A binder for this site on a bacterial GCN5-related N-acetyltransferase had two kinds of chemistry to satisfy at once. An exposed strand edge offered backbone groups for hydrogen bonding, while the helix beside it mixed greasy side chains with polar and charged ones.

Target sequence: MLPTIRKATTGDISQIVDFQMNMALETERLELNRDILTAGVTNVLTGDRGASYYMAEIEGTLAGMLMITLEWSDWRNGWVWWIQSVYTRPEFRGKGLYKMLYSHIVNLAEKSEEVSGIRLYVDKTNTSAQKVYKTLGMNGDHYLVYEWMKG

Starting minibinder, 90 residues: GTVETFNGMAPVPLKDGAKARLLLKETDDARKTATILLSIEEDGEVLSYMITLPAEAAAEVVKAQRSGGKDPKGLAVLEAVVAEIRRRAQ

A model of the two together, with the target as the first chain:
């Protein structure tokens, strides 16, 4: 099978959960609660949570994913799509999956007149991802992200 | 390799009613090939496929994209690439 980008289906739930568990462990040294995560992923795929997952397949194996979430922009009278949870399995890194996933999302956003743009967070230390996004035309100069997490 | 994107361009209509759009091209000068990411929209579903082509074929796909399908040779090569993608995806 050719390398392919597609929207996730409910058949992808366990693999999405695995990817999220692996990403959190790798990037944050955090072991997510699998039961809570599985419920959350299921709710995205079976309900209206304003979110979607997209899968990269290579040679019959799911190689990576990203998640889209929605922000309403009253200034633009349109949606801004947030790219989140970008993950590539280690054995498939260096094959351009970020570029494929991102380009697929841009294509979908350009198709929709209701979508005004795309945003994402990138770890300050992930210079390779930053270079890819700059090559693809994204601008990282406008904002800093601050967060307060309930806990 | 050189990376080229094709943002802002309309999908190219295909003979069977599907639409194709070239999203990305990365050239490998040493191998005289290019790897492209091609979107195919059919029955409301959009999928993107990565395929490596001889550089000359990839150039014709670019012509198809830039001309909106009005370059006859470019369109013919694009149609052949889509057919090959479909055969390999089956």
């Amino acid at each position: 099978m050719l390398p392919t980008i597609r929207k996730a289906t409910t058949g992808d739930i366990s693999q999405i959960v695995d990817f999220q568990m692996n990403m959190a462990l790798e990037t944050e040294r955090l072991e997510l609660n699998r039961d809570i995560l599985t419920a959350g992923v299921t709710n995205v795929l079976t309900g209206d949570r304003g979110a979607s997952y997209y899968m990269a397949e290579i040679e019959g194996t799911l190689a990576g994913m990203l998640m889209i979430t929605l922000e309403w922009s009253d200034w633009r009278n349109g949606w801004v799509w947030w790219i989140q949870s970008v993950y590539t399995r280690p054995e498939f890194r260096g094959k351009g999956l970020y570029k494929m996933l991102y380009s697929h999302i841009v294509n979908l956003a350009e198709k929709s007149e209701e979508v005004s743009g795309i945003r994402l967070y990138v770890d300050k230390t992930n210079t390779s991802a930053q270079k890819v996004y700059k090559t693809l035309g994204m601008n990282g100069d406008h904002y800093l992200v601050y967060e307060w997490m309930k806990g | 390799g050189t990376v080229e994107t094709f943002n802002g361009m309309a999908p190219v209509p295909l003979k069977d009613g599907a639409k194709a759009r070239l999203l990305l091209k990365e050239t490998d000068d040493a191998r005289k090939t290019a790897t492209i990411l091609l979107s195919i929209e059919e029955d409301g579903e959009v999928l993107s496929y990565m395929i490596t082509l001889p550089a000359e074929a990839a150039a014709e796909v670019v012509k198809a994209q830039r001309s909106g399908g009005k370059d006859p040779k470019g369109l013919a090569v694009l149609e052949a690439v889509v057919a090959e993608i479909r055969r390999r995806a089956q």

All the structures and binding effects below were computed, and none was measured. At the start, the binder's fifth strand paired with the target's edge, binder Ser48 and Met50 making backbone hydrogen bonds to target Ile5 and Pro3. Its third and fourth strands lay against the target helix running from Lys99 to Lys111, and its second helix touched target Leu2. A script made each variant from the best design so far, which I'll call the template.

The V46I variant was predicted to bind no differently from the template. Val46, on the binder's fifth strand, rested against target Leu108. Isoleucine kept that contact and also reached target Lys111, so there appeared to be room for another carbon but little reward for it. Valine stayed.

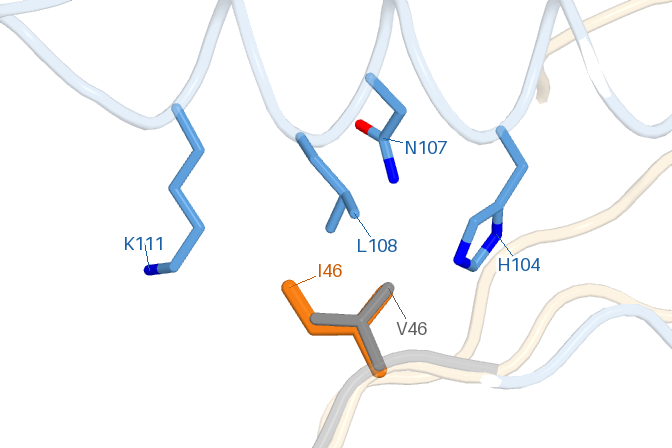
V46I near target His104, Asn107, Leu108 and Lys111, with the old side chain in gray, the new one in orange and target residues in blue. Here and below, any dashes link polar atoms that lie close in one sampled model; some don't hold up in repeat predictions, and the text doesn't count them.

L37K was expected to leave the binder far less able to bind. Leu37, on the binder's fourth strand, had packed against target Met100, and with lysine there the complex could not be modelled reliably. A plausible reason is the cost of pulling a charged amine out of water into a hydrophobic contact. The replacement was dropped.

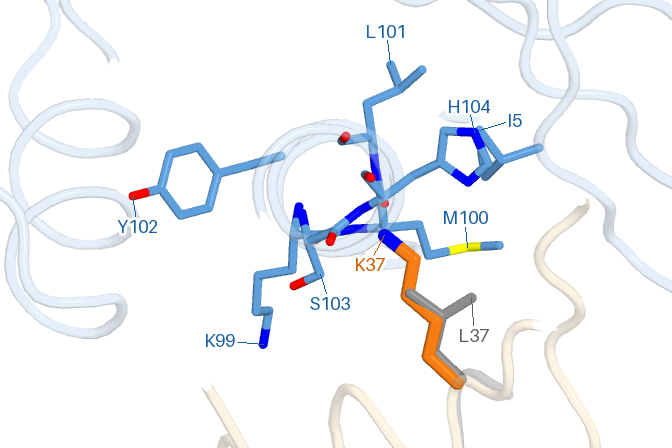
L37K laid onto the earlier design's pose, near target Ile5, Lys99, Met100, Ser103 and His104.

With N7M/R21T/L23A, the binder underperformed the template by a wide computed margin. Binder Asn7, in a loop, had only grazed the target, but on the third strand Arg21 had hydrogen-bonded to target Asn107 and formed a salt bridge with target Glu110, while Leu23 covered target Ser103 and Asn107. No dependable pose emerged for the variant, which was discarded. Shortening two helix-facing side chains may have removed too much support, though no single replacement could be blamed.

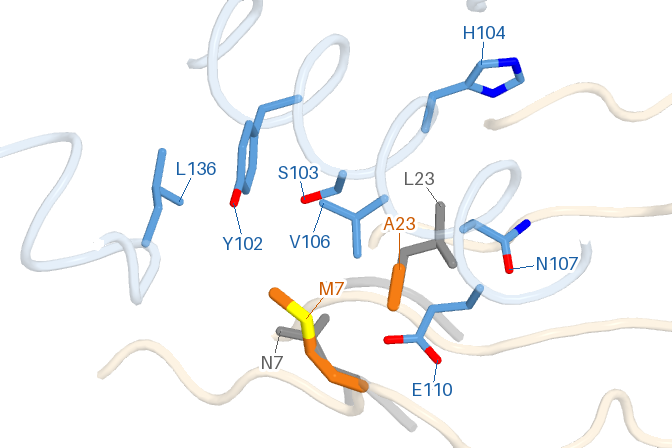
N7M and L23A, with target Ser103, Val106, Asn107, Glu110 and Leu136.

R21K/V46E reduced predicted binding and was not kept. Binder Lys21 preserved the salt bridge to target Glu110 but lost the hydrogen bond to target Asn107. Binder Glu46 picked up Asn107 and paired with target Lys111, giving up valine's contact with target Leu108. The new polar bonds apparently did not repay the losses, perhaps because exposed charges are already well served by water.

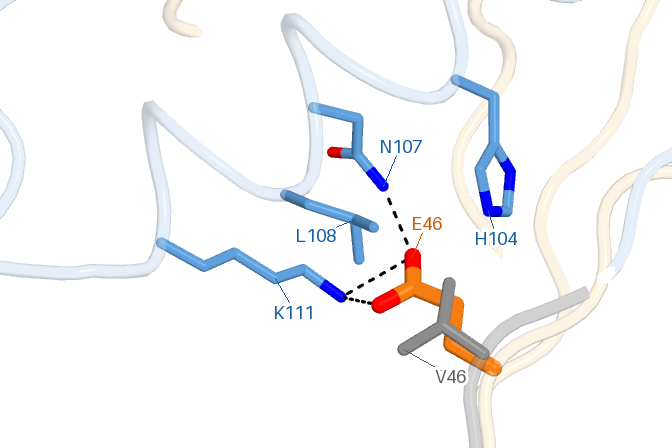
V46E beside target His104, Asn107, Leu108 and Lys111.

The N7R/Y49H variant was predicted to bind more avidly than the template, and took its place. In the binder's loop, the longer Arg7 lay against target Val106 and hydrogen-bonded to the backbone of target Leu136. On the fifth strand, binder His49 kept tyrosine's packing against target Thr4 and added a hydrogen bond to it. Elsewhere, binder Leu24 met target Ser103, while binder Glu26 lost its salt bridge to target Lys99. Either replacement, or both, could have supplied the gain.

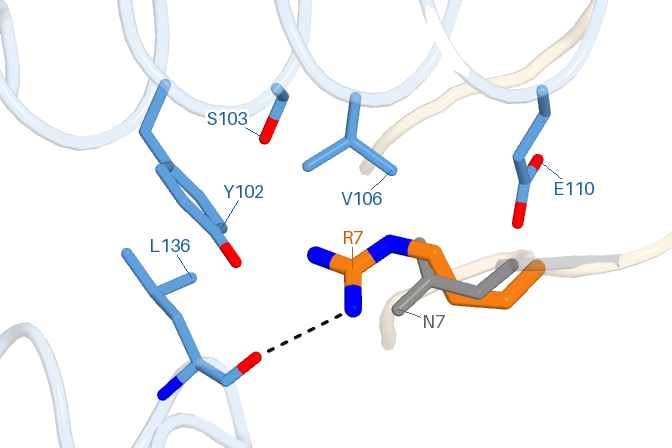
N7R among target Ser103, Val106, Glu110 and Leu136.

Relative to this template, H49T seemed to strongly disfavor complex formation in the model. Binder Thr49 touched target Leu2 but made neither of histidine's interactions with target Thr4, and binder Leu24 came away from target Ser103. Threonine generally suits a strand, but here it probably lacked the reach of a ring. Histidine was retained.

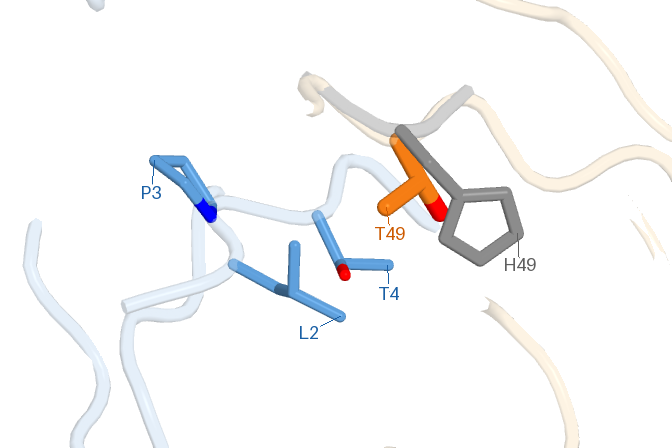
H49T alongside target Leu2, Pro3 and Thr4.

The S39Y/V46N variant was a weaker predicted binder than the template. On the fourth strand, binder Ser39 had hydrogen-bonded to target Asn107, and tyrosine traded that bond for packing against target His104, Asn107 and Lys111. Binder Asn46 only brushed the target where valine had sat against its His104 and Leu108, and binder Leu24 lost target Ser103. Added bulk seemed a poor exchange for a hydrogen bond and a nonpolar contact, and the template stood.

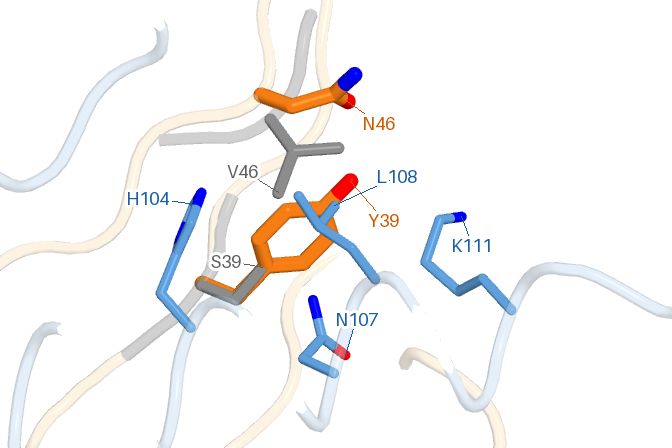
S39Y and V46N facing target His104, Asn107, Leu108 and Lys111.

G1S/L47K/A89L was expected to leave the binder better able to bind, and all three replacements were carried forward. Binder position 1 made no lasting contact either way. On the fifth strand, binder Lys47 still lay against target Arg6, despite their like charges, but lost leucine's contact with target Thr4. In the second helix, binder Leu89 reached target Leu2, which alanine had not. That hydrophobic contact is a tempting explanation, but it was never tested alone.

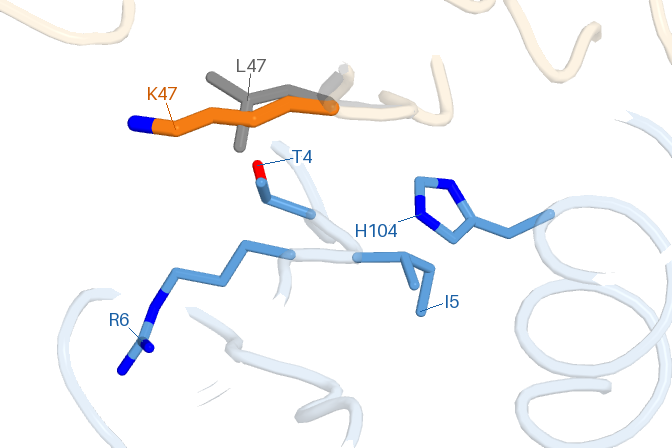
L47K with target Thr4, Ile5, Arg6 and His104.

With R7N/H49Y, the binder underperformed the template in the calculations. Restoring these two starting residues removed the loop's hold on target Val106 and Leu136, along with the hydrogen bond to target Thr4. This supported keeping binder Arg7 and His49 as a pair, still without separating their contributions.

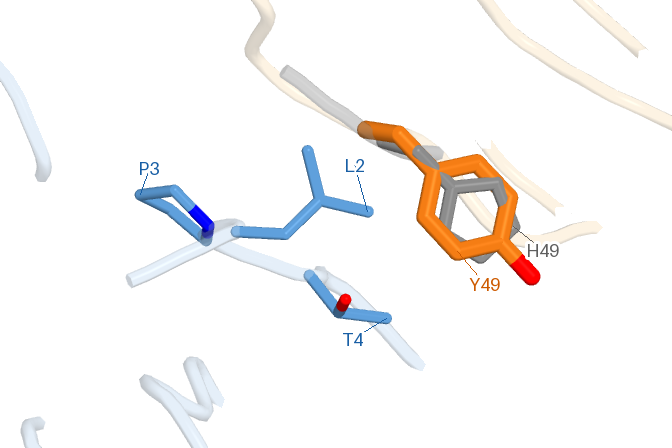
H49Y next to target Leu2, Pro3 and Thr4.

R88L did not appreciably alter predicted binding. Arginine and leucine at this position in the binder's second helix both leaned on target Leu2, suggesting that the contact needed only a stretch of hydrocarbon, which either can supply. The template kept arginine.

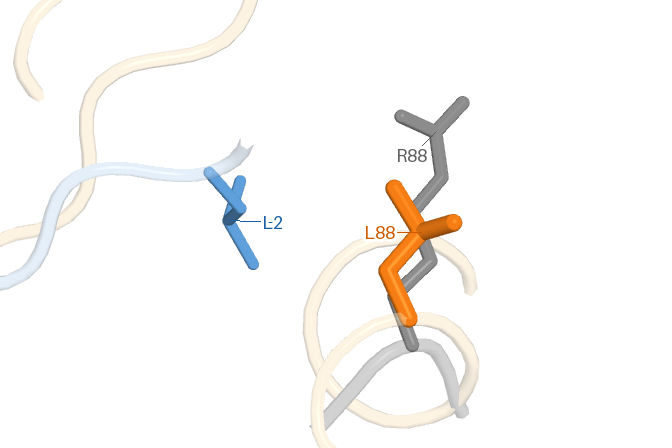
R88L and target Leu2.

The L37I variant was predicted to bind more avidly than the template and was adopted. Binder Ile37 packed against target Met100, just as leucine had. Meanwhile, binder Glu26 regained its salt bridge with target Lys99, and binder Arg7 gained contact with target Glu110. Isoleucine branches at the beta carbon and favors strands, so it may have adjusted how the sheet sat on the target helix. Here the gain belonged to one replacement, even if the mechanism was uncertain.

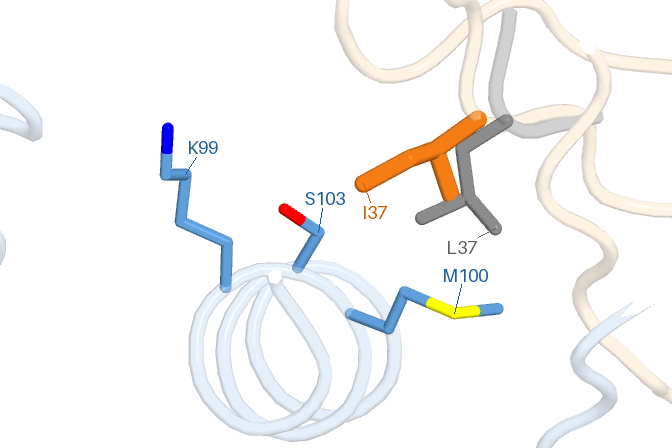
L37I beside target Lys99, Met100 and Ser103.

Relative to the new template, R21I/L24V/K47G seemed to disfavor the modelled complex. Binder Ile21 could not reproduce arginine's polar bonds to target Asn107 and Glu110, and binder Gly47 had no side chain to lay against target Arg6. Binder position 24, on the third strand, was marginal before and after. Glycine might also have loosened the pairing strand. None of the three was kept.

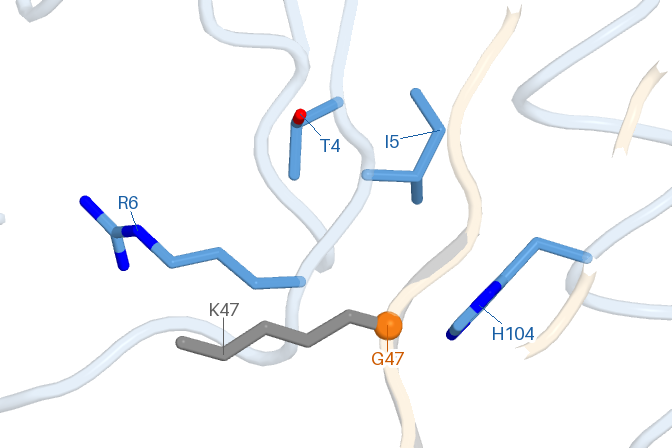
K47G near target Thr4, Ile5, Arg6 and His104.

The V46R/K47W/M50I variant was computed to be a far weaker binder than the template. All three replacements fell on the binder's fifth strand, where Val46 had met target Leu108, Lys47 target Arg6, and Met50 target Pro3 and Met100. The variant could not be placed with confidence, so there were no new contacts to interpret. Reshaping so much of the strand may have spoiled its pairing, and the variant was set aside.

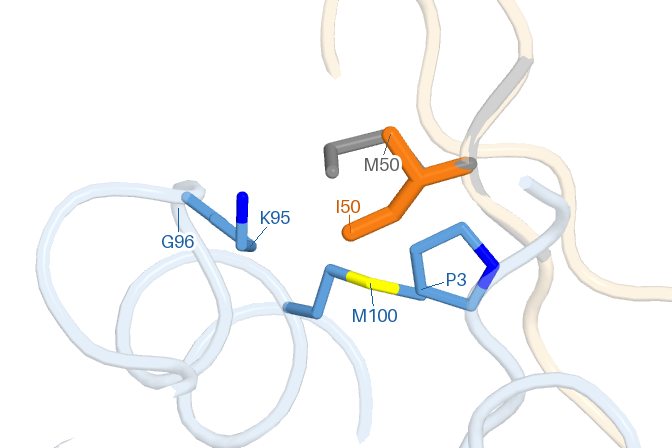
M50I laid onto the earlier design's pose, with target Pro3, Lys95, Gly96 and Met100.

L23M/E26L reduced modelled binding. On the third strand, binder Met23 kept leucine's contacts with target Ser103 and Asn107 and added target Val106, while binder Val46 gained target His104. Binder Leu26, however, found no steady partner where glutamate had paired with target Lys99. The lost salt bridge may have outweighed the extra packing, although methionine's flexibility could also have carried a cost. The template was unchanged.

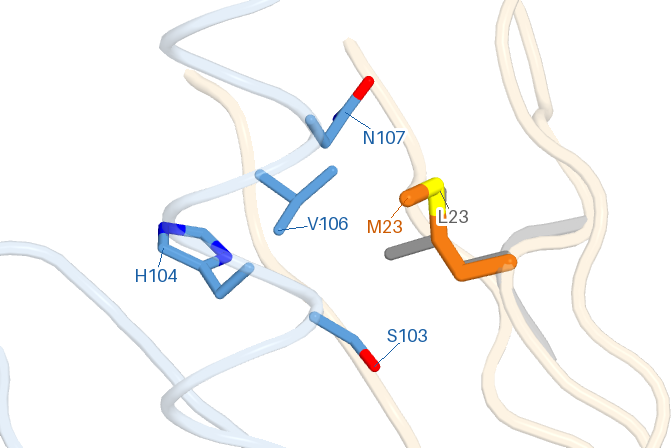
L23M against target Ser103, His104, Val106 and Asn107.

With R7E/L23N, the binder fell far short of the template in predicted binding. Binder Glu7 still touched target Val106 and Glu110, but now brought a negative charge close to that glutamate. Binder Asn23 kept target Asn107 and lost target Ser103. Further off, binder Val46 gained target His104 and binder Ile51 lost target Leu2. Repulsion and thinner cover of the helix probably both contributed, and neither replacement was retained.

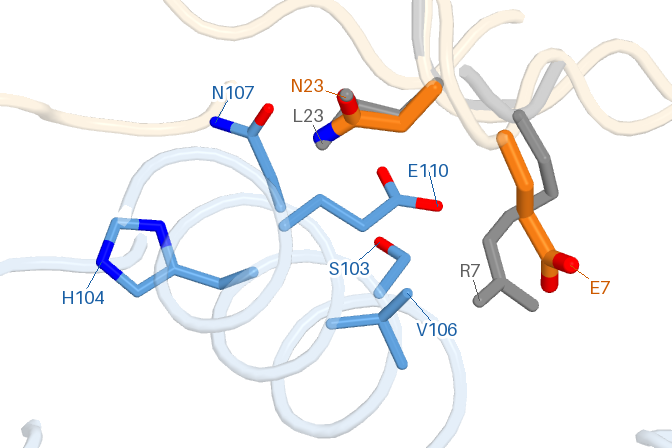
R7E and L23N, with target Ser103, Val106, Asn107 and Glu110.

L23E/S39N/K47I sharply reduced predicted binding and was also discarded. Binder Glu23 lost target Ser103 and placed its carboxylate near target Glu110. Binder Asn39 preserved the hydrogen bond to target Asn107, but binder Ile47 no longer rested on target Arg6. Again binder Val46 gained target His104 while binder Ile51 lost target Leu2. The resemblance to the previous variant suggested that acid near Glu110, or a polar residue at binder position 23, was poorly tolerated.

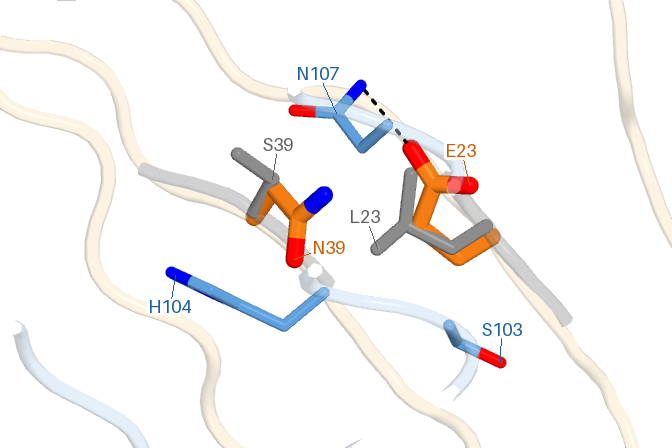
L23E and S39N near target Ser103, His104 and Asn107.

The R7K/L24F/V46K variant was expected to bind much less avidly than the template. Binder Lys7 kept the positive charge but lost target Val106 and only skimmed target Glu110. Binder Phe24 gained target Lys99 and Leu136, and binder Lys46 still touched target Leu108. Target Lys111 acquired a contact with binder Pro11 but lost its salt bridge to binder Glu41. Lysine may have been a poor substitute for arginine's broad guanidinium group, or the new charge at position 46 may have disturbed that bridge. The variant was dropped.

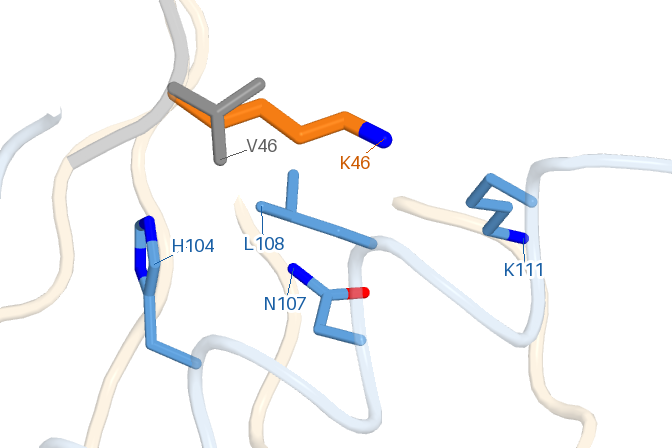
V46K beside target His104, Asn107, Leu108 and Lys111.

The best design overall carried G1S/N7R/L37I/L47K/Y49H/A89L. It was predicted to bind far better than the starting design, with a confidently modelled interface.

Final sequence: STVETFRGMAPVPLKDGAKARLLLKETDDARKTATIILSIEEDGEVKSHMITLPAEAAAEVVKAQRSGGKDPKGLAVLEAVVAEIRRRLQ

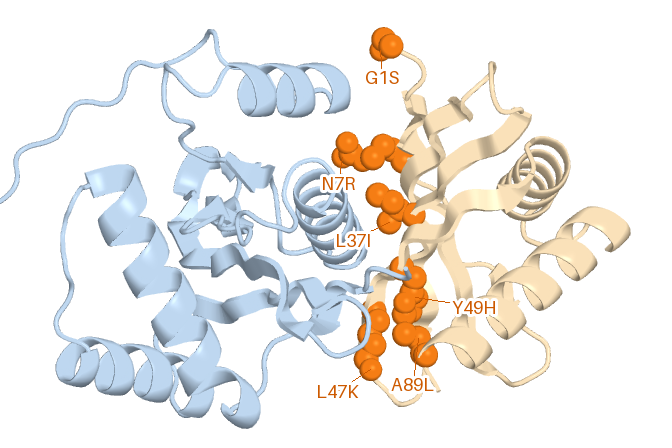
The whole final complex, with the target in pale blue, the binder in pale orange and side chains that differ from the start as orange spheres.

Along the target's strand edge, the predictions favored a binder that kept backbone pairing through its Ser48 and Met50, with its His49 both packing against and hydrogen-bonding to target Thr4, and a side chain at position 47 able to reach target Arg6. Around that they favored nonpolar contacts: binder Ile37 on target Met100, valine or isoleucine at binder position 46 on target Leu108, and binder Ile51, Ile85 and Leu89 around target Leu2.

Along the target helix, the favored binder had Leu23 covering target Ser103 and Asn107, Ser39 and Arg21 hydrogen-bonding to that asparagine, and Arg7 and Arg21 beside target Glu110. Binder Glu26 and Glu41 paired with target Lys99 and Lys111 at either end. The clearest things to avoid, each predicted from a single replacement, were lysine at binder position 37 and threonine at 49. Combined replacements argued, less directly, against acids near target Glu110, small or polar residues at binder position 23, polar or charged ones at 46, and giving up either Arg7 or Arg21 of the binder.